# Designing a nanobody against a yeast LYR protein

How can a binder cover an oily patch that is bordered by positive charge? That is the problem posed by this largely helical site on the Complex 1 LYR protein domain-containing protein from Saccharomycetales, where nonpolar and aromatic side chains lie beside lysines and arginines. The structures here are computed rather than measured, so every effect on binding is a prediction.

Target sequence: MSTVVEHSAKDVLALYRSFLRNASKFGNYNFRSYFLRKTRDTFRENKNITDKEQIDKFFKQSQLDLAILKRQATISQMYHFDKTVVEKL

Starting nanobody: EVQLVESGGGLVQAGGSLRLSCAASGSISDIGAMGWYRQAPGKQRVVVASIVVFGLRLYSNSVKGRFTISRDNAKNTVYLQMNSLKPEDTAVYYCWLKDLSDNDYWGQGTQVTVSS

This is the structural model for those sequences.
């Protein structure tokens, strides 16, 4: 929990692009489609927030989620995990 | 290539209202953000308002509560409703678009002049 940071349109767009880039790295079509849809739904669900504290909270939670997604995508590319491991998540 | 065409600028008395429009045309790929910047004489261009991805709206503190940004996705058009205008809002207003491939596009600008 840090101080409230003001975020620009460029910052938000870069975050969104990072989610799309990392979701696209999944080789399995079903998981790739799931993470792409989840990304779009998350940003769509938060489209009406206007308060800078709420935007900062959304941004910071999204950065945590992105770190998890990056690790999952990297593992997916490196080890050819079978679908059972990914599906149990 | 994307072209941005602004309209709606002009001269208005303090306390008045104007509505700016910006239509995007050409080879438009996935739009990431659209918005408005302004540049007063002798000042650098600064953000006024933007609308990002599915509709997240961001406003500079100087215009929040007075200006409202909206978008018509079917027409690739963004609007800026400017109410309670002040002389310090006098500037050239530029439409801005950034696509998901990180390309920036700018309009030619439209003059807004607010007289006291």
């Amino acid at each position: 929990m840090s101080t409230v940071v003001e975020h620009s349109a460029k910052d938000v767009l870069a975050l969104y692009r990072s989610f799309l880039r990392n979701a696209s790295k999944f080789g399995n079509y079903n998981f790739r489609s799931y993470f792409l849809r989840k990304t779009r739904d998350t940003f769509r669900e938060n489209k009406n927030i206007t308060d800078k504290e709420q935007i900062d909270k959304f941004f910071k939670q999204s950065q945590l989620d992105l770190a998890i997604l990056k690790r999952q995508a990297t593992i997916s590319q490196m080890y050819h995990f079978d679908k059972t491991v990914v599906e149990k998540l | 290539e994307v072209q941005l065409v602004e309209s709606g600028g002009g001269l208005v008395q303090a306390g008045g209202s104007l509505r700016l429009s910006c239509a995007a045309s050409g080879s438009i790929s996935d739009i990431g953000a659209m918005g408005w910047y302004r540049q007063a004489p002798g000042k650098q261009r600064v953000v006024v308002a933007s609308i990002v991805v599915f509709g997240l709206r961001l406003y500079s503190n100087s215009v929040k509560g007075r200006f409202t940004i909206s978008r018509d996705n079917a027409k690739n058009t963004v609007y800026l409703q400017m109410n309670s205008l002040k002389p310090e809002d006098t500037a050239v207003y530029y439409c801005w678009l950034k696509d998901l491939s990180d390309n920036d596009y700018w309009g030619q600008g439209t003059q807004v002049t607010v007289s006291s």

Numbering runs sequentially along each chain, rather than following an antibody scheme. Each round changes the working design, the best nanobody so far, and changes carry forward only where stated.

## Round 1

What does F54S+S101D, in CDR2 and CDR3, do to binding?

Prediction: Affinity decreases sharply. The binder's Phe54 packs against target Tyr16, Arg40, Phe43 and Arg44, whereas serine reaches only Phe43. Other nonpolar contacts also disappear, and Asp101, like the serine it replaces, only grazes target Arg17. Losing the ring is the likelier cause, though neither change is tested alone.

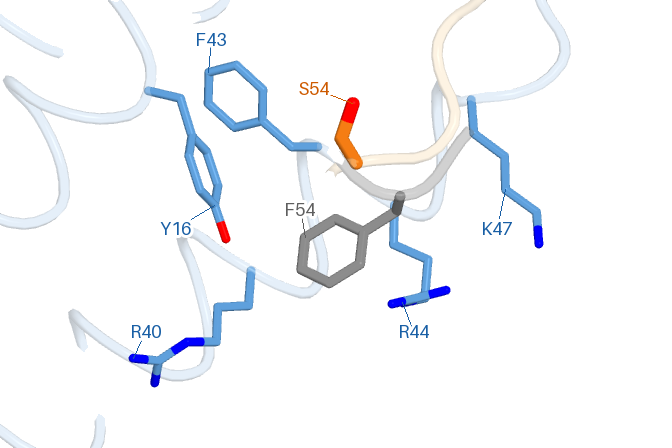
F54S is shown with the old side chain in gray, the new one in orange, and target residues including Tyr16, Phe43 and Arg44 in blue. Only one of the repeated predictions is pictured each time, with dashes for its possible hydrogen bonds; the text follows the consensus of the predictions, so the two can differ.

## Round 2

How does F54D+G55V, within CDR2, fare?

Prediction: The variant binds much more weakly. Asp54 makes no lasting contact, despite the target arginines nearby. Val55 gains packing on target Phe43, Arg44 and Lys47, but apparently cannot substitute for the ring.

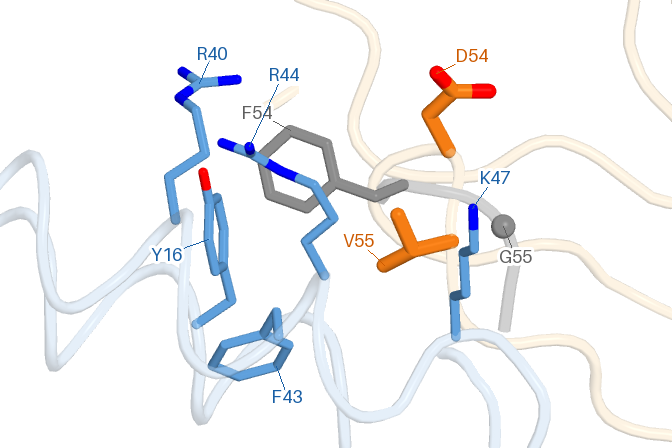
F54D+G55V is shown near target Tyr16, Phe43, Arg44 and Lys47.

## Round 3

What follows from S50P+F54L in CDR2?

Prediction: Binding is greatly diminished, and no reliable pose emerges. Leucine keeps position 54 nonpolar but lacks a flat aromatic face. Proline, replacing a serine that skims target Ala9, may also distort the backbone.

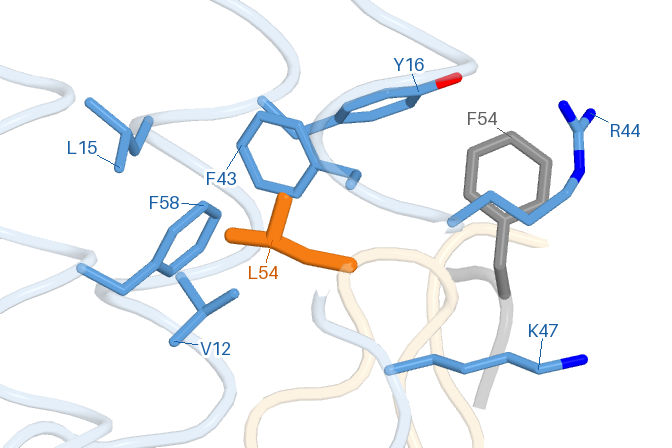
F54L is overlaid on the earlier pose near target Tyr16, Phe43 and Arg44.

## Round 4

What is the effect of G32P+L56K+L58V+L100T, spanning all three CDRs?

Prediction: Affinity falls steeply, leaving the complex's geometry uncertain. In the working design, Leu56 meets target Val12, Lys47 and Ile49, Leu58 meets Ser8, Ala9 and Ile55, and Leu100 meets Tyr16. Making these leucines charged, smaller or polar plausibly erodes packing, while Pro32 may constrain CDR1.

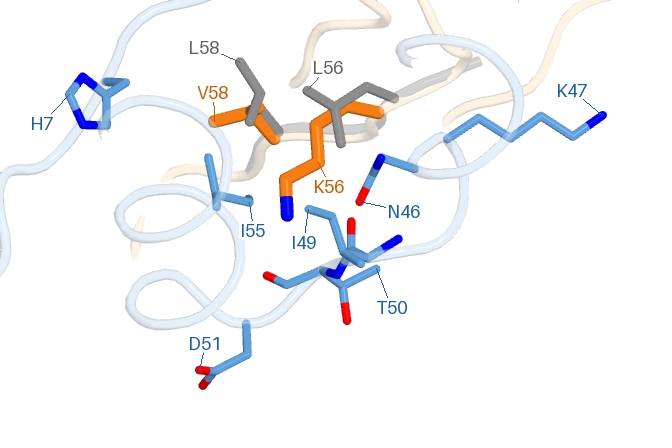
L56K+L58V is overlaid on the earlier pose near target Lys47, Ile49 and Ile55.

## Round 5

How does the CDR2 pair V53M+L56I compare?

Prediction: It binds far more weakly. Met53 keeps target Tyr16 but trades Phe43 for Leu13. Ile56 gains a backbone hydrogen bond with target Lys47 but loses Val12 and Ile49. Both replacements are nonpolar, which suggests that shape matters too.

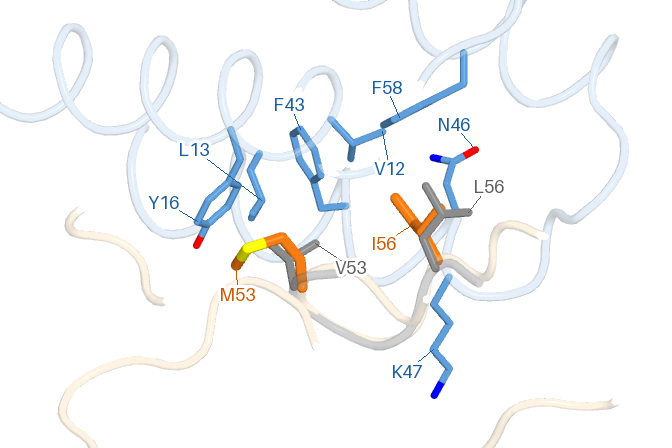
V53M+L56I is shown near target Val12, Leu13, Tyr16, Phe43 and Lys47.

## Round 6

What happens with V52L+F54D in CDR2?

Prediction: Affinity drops heavily, with no dependable pose. Leucine may crowd the space where the binder's Val52 meets target Ala9, Val12 and Leu13. However, Asp54 also features in round 2 and could account for the loss itself.

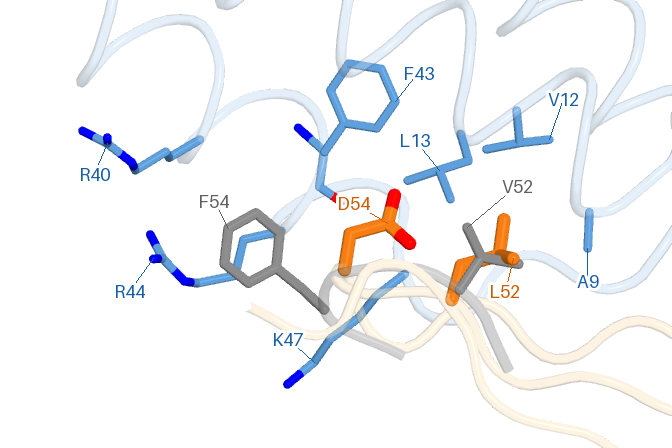
V52L+F54D is overlaid on the earlier pose near target Ala9, Val12, Leu13 and Phe43.

## Round 7

How does G55R+L58I alter the binding of CDR2?

Prediction: Binding weakens greatly, and the nanobody cannot be placed with confidence. Arg55 puts a positive charge where glycine brushes target Lys47, and it may restrict the loop's backbone. Isoleucine's earlier branching could also disturb packing against target Ala9 and Ile55.

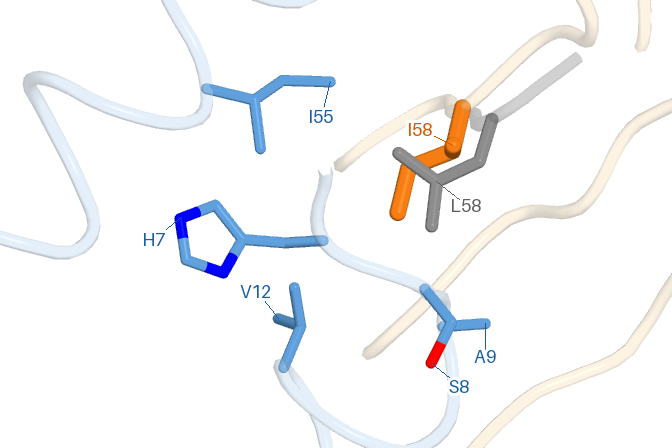
L58I is shown near target Ser8, Ala9, Val12 and Ile55.

## Round 8

What does L56F+K98A, in CDR2 and CDR3, do?

Prediction: Affinity is essentially unchanged. Phe56 retains leucine's partners, adds target Phe43, Asn46 and Phe58, and forms a backbone hydrogen bond with Lys47. Ala98 gives up packing on target Lys10 and Leu13, while the binder's Asp102 and Asp104 gain salt bridges to Lys10. Losses elsewhere, including the hydrogen bond from framework Lys64 to target Thr50, may offset these gains.

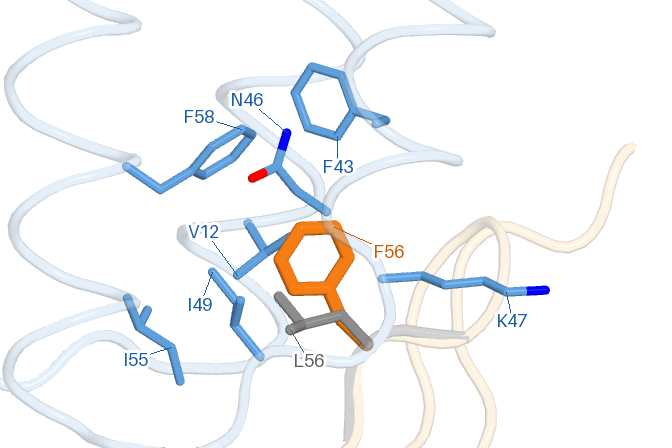
L56F is shown near target Val12, Phe43, Lys47 and Ile49.

## Round 9

How does S50Y+G55Y+W96F+S101K, across CDR2 and CDR3, fare?

Prediction: The variant binds much more weakly and has no trustworthy pose. Tyrosines may not fit where small residues skim the target, and Phe96 shrinks a ring that rests on target Ala9 and Lys10. Lys101 also brings positive charge near target Arg17.

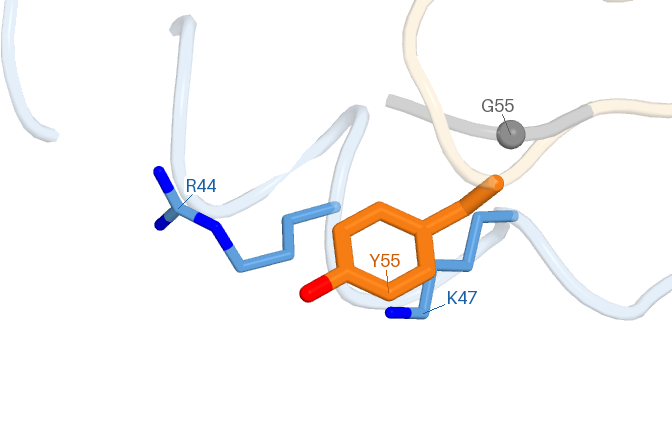
G55Y is overlaid on the earlier pose near target Arg44 and Lys47.

## Round 10

What is the effect of K98E+D99K in CDR3?

Prediction: Affinity increases, and this becomes the working design. Lys98 lies against target Lys10, a like charge, whereas Glu98 forms salt bridges with Lys10 and Arg17 and still packs on Leu13. Lys99 adds a backbone hydrogen bond to target Arg17, and the binder's Asp104 pairs with Lys10. Net charge stays the same, so better charge placement is the likely explanation, although the changes are not separated.

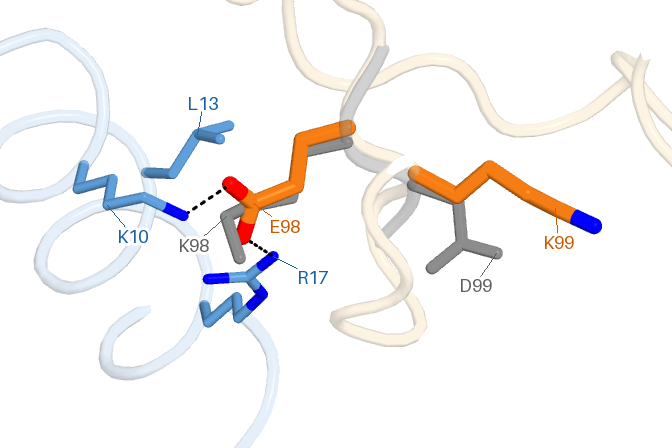
K98E+D99K is shown near target Lys10, Leu13 and Arg17.

## Round 11

What follows from R57K+L58F in CDR2?

Prediction: Binding stays about level. Phe58 extends leucine's contacts with target Ser8 and Ala9 to Val12 and Ile55, while position 57 remains peripheral. The binder's Val52 loses target Val12 and Leu13, and its Ala33 loses Leu13, so packing seems mainly redistributed.

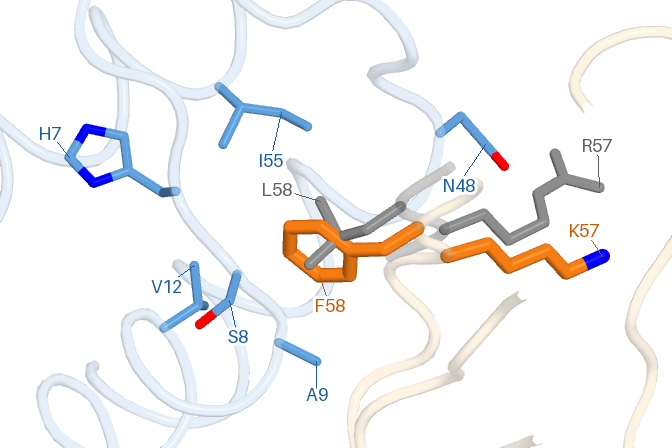
R57K+L58F is shown near target Ser8, Ala9, Val12 and Ile55.

## Round 12

How does S50F+F54D+W96H+L100W, in CDR2 and CDR3, compare?

Prediction: Affinity decreases drastically, and the pose is unresolved. The Phe54 ring is again removed from target Tyr16 and Phe43, and histidine offers Ala9 less surface than tryptophan. New rings at binder positions 50 and 100 may add crowding.

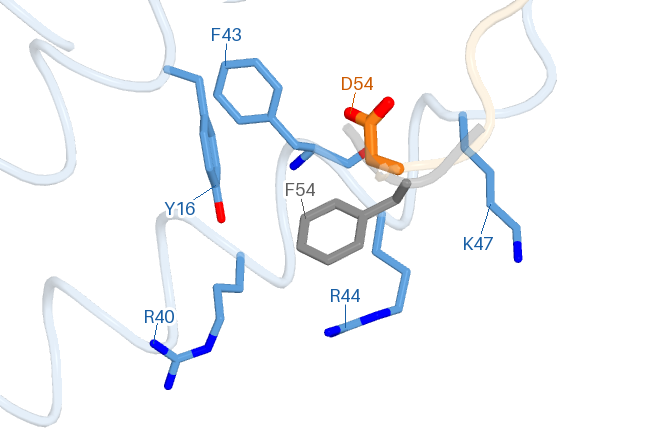
F54D is overlaid on the earlier pose near target Tyr16, Arg40, Phe43 and Arg44.

## Round 13

What does A33Y+F54L+L56N+K99Q do across the three CDRs?

Prediction: Binding is severely diminished, with no convincing pose. Tyr33 adds bulk where alanine meets target Leu13, Leu54 lacks the ring, and Asn56 puts a polar group where leucine touches target Val12, Ile49 and Ile55. Any of these could contribute. Gln99 could in principle retain the backbone hydrogen bond.

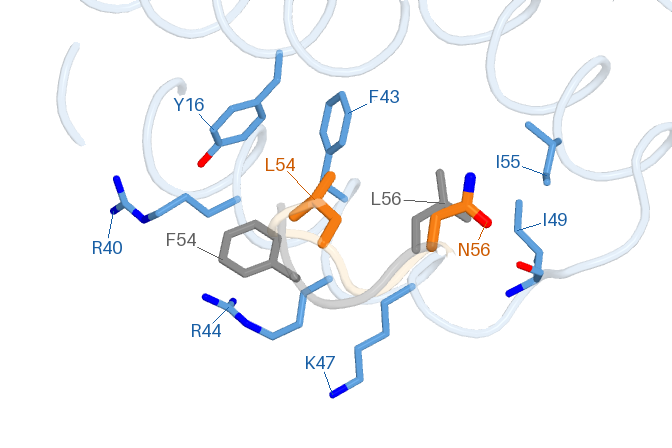
F54L+L56N is overlaid on the earlier pose near target Tyr16, Phe43, Ile49 and Ile55.

## Round 14

What happens with G55P+W96Y+L100V+D104N in CDR2 and CDR3?

Prediction: The nanobody binds far more weakly, and its placement is uncertain. Asn104 lacks the charge that pairs with target Lys10, and Val100 may fall short of Tyr16. Proline could also reshape CDR2, while Tyr96 presents a smaller ring.

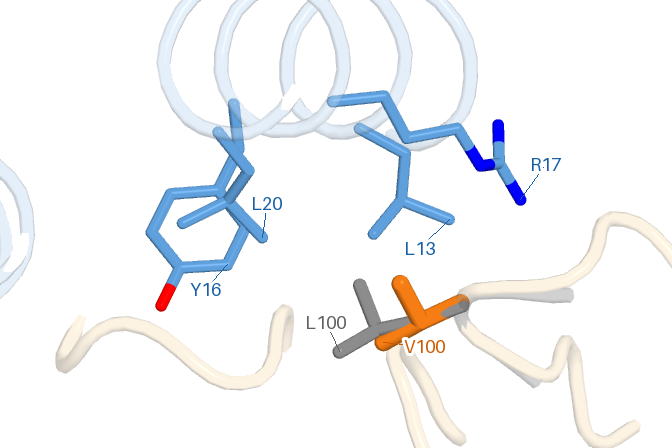
L100V is overlaid on the earlier pose near target Tyr16, Arg17 and Leu20.

## Round 15

How does G32K+L100Q, in CDR1 and CDR3, fare?

Prediction: Affinity falls sharply, and no pose is well supported. Glutamine replaces the leucine resting on target Tyr16 with a polar group, while lysine adds bulk and charge beside target Leu13. Either could suit this nonpolar surface poorly.

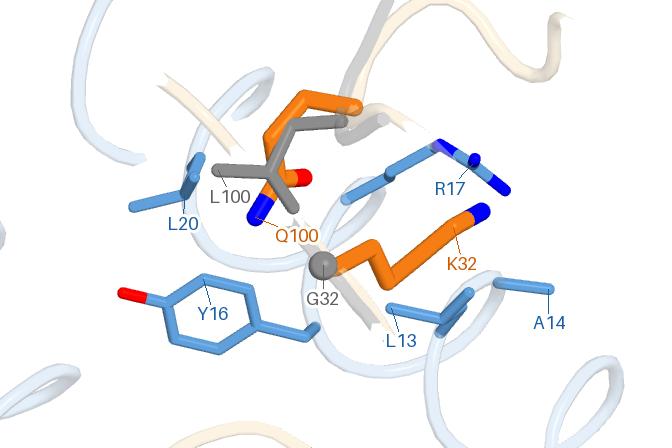
G32K+L100Q is overlaid on the earlier pose near target Leu13, Tyr16 and Arg17.

## Round 16

What is the effect of R57K+L58F+K99W+D102G in CDR2 and CDR3?

Prediction: The variant binds more tightly and becomes the working design. Phe58 again spans target Ser8, Ala9, Val12 and Ile55, and the binder's Leu100 now reaches target Leu20. Because R57K+L58F alone is neutral, the CDR3 changes probably contribute. Their own contacts do not explain the gain: Trp99 and Gly102 hardly touch the target, and they give up a backbone hydrogen bond and a salt bridge, respectively, to its Arg17.

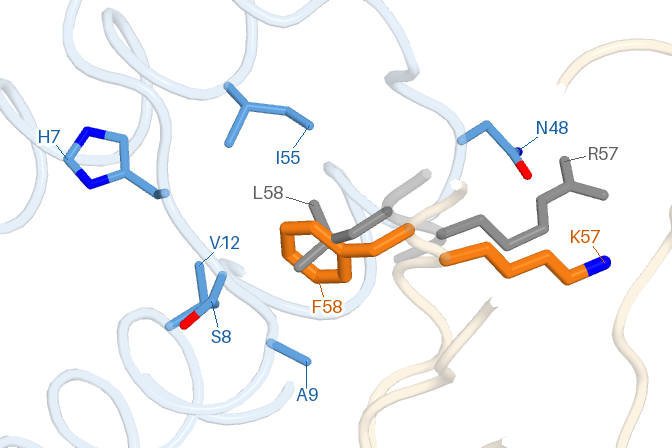
R57K+L58F is shown near target Ser8, Ala9, Val12 and Ile55.

## Round 17

What follows from G55R+L100M+S101K+D104F in CDR2 and CDR3?

Prediction: Binding is greatly diminished, without a reliable pose. New positive charges near target Lys47 and Arg17 may be repelled, and Phe104 cannot form the salt bridge to Lys10. Met100 may also fit target Tyr16 and Leu20 less well than leucine.

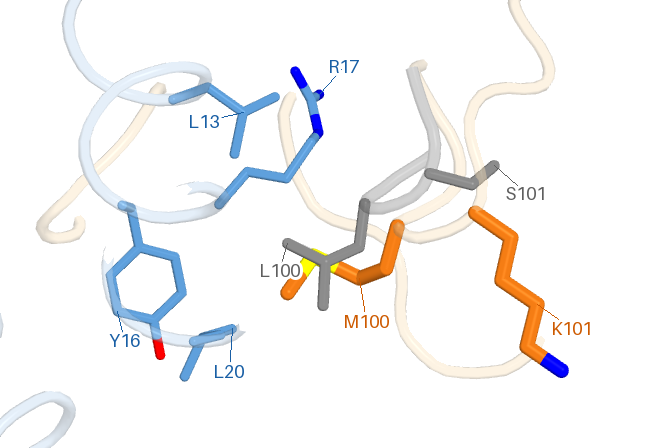
L100M+S101K is overlaid on the earlier pose near target Tyr16, Arg17 and Leu20.

## Round 18

How does S50N+F58L+S101G+D104Y, in CDR2 and CDR3, compare?

Prediction: Affinity decreases greatly. Tyr104 loses the salt bridge to target Lys10, Leu58 loses Ser8 and Val12, and the binder's Leu100 leaves Leu20. New packing by the binder's Asn50, Val52 and Val53 apparently cannot compensate. Since leucine and phenylalanine at 58 perform similarly in round 11, the lost salt bridge is a stronger suspect.

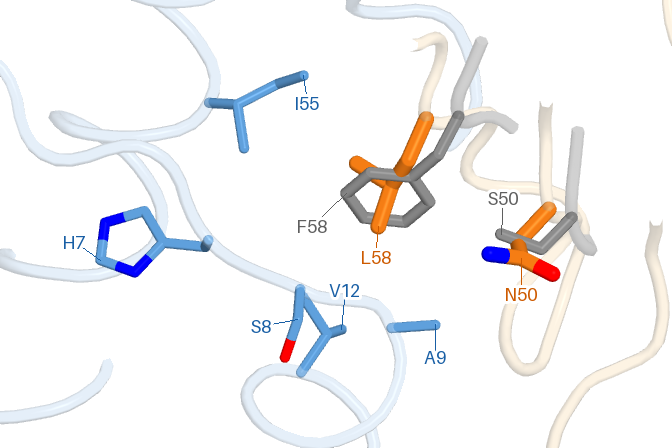
S50N+F58L is shown near target Ser8, Ala9, Val12 and Ile55.

## What the predictions favor

The best design comes from round 16 and differs from the start by R57K+L58F+K98E+D99W+D102G. It has a confidently modeled interface and is predicted to bind much more tightly than the starting nanobody.

Final nanobody: EVQLVESGGGLVQAGGSLRLSCAASGSISDIGAMGWYRQAPGKQRVVVASIVVFGLKFYSNSVKGRFTISRDNAKNTVYLQMNSLKPEDTAVYYCWLEWLSGNDYWGQGTQVTVSS

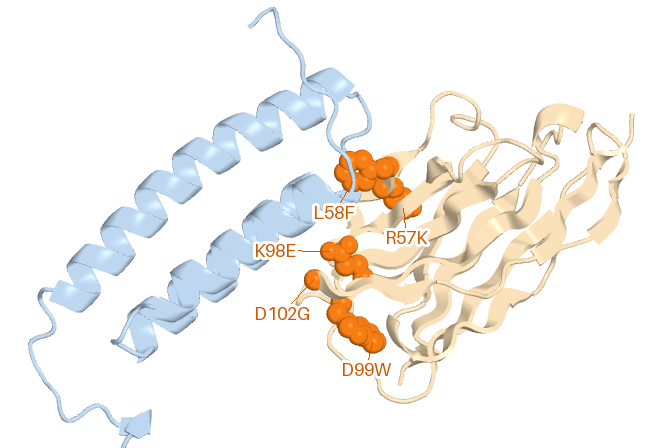
The final complex shows the target in pale blue and the binder in pale orange, with side chains that differ from the start as orange spheres.

In CDR2, the predictions favor nonpolar packing: Phe54 against target Val12, Tyr16 and Phe43, with Val52 on Ala9 and Val53 on Tyr16. Binder positions 56 and 58 appear to accept leucine or phenylalanine, covering the surface around target Val12, Ile49 and Ile55.

In CDR3, they favor acids facing the target's positive charges, with Glu98 bridging Lys10 and Arg17, and Asp104 pairing with Lys10. Alongside these, Trp96 rests on target Lys10, and Leu100 covers Tyr16 and Leu20 while its backbone hydrogen-bonds to Arg17.

The predictions discourage replacing the binder's Phe54, Gly55, Trp96 or Leu100, removing the charge at 104, or adding bulk at 32 and 50. Because these changes always come in combinations, their individual costs remain uncertain.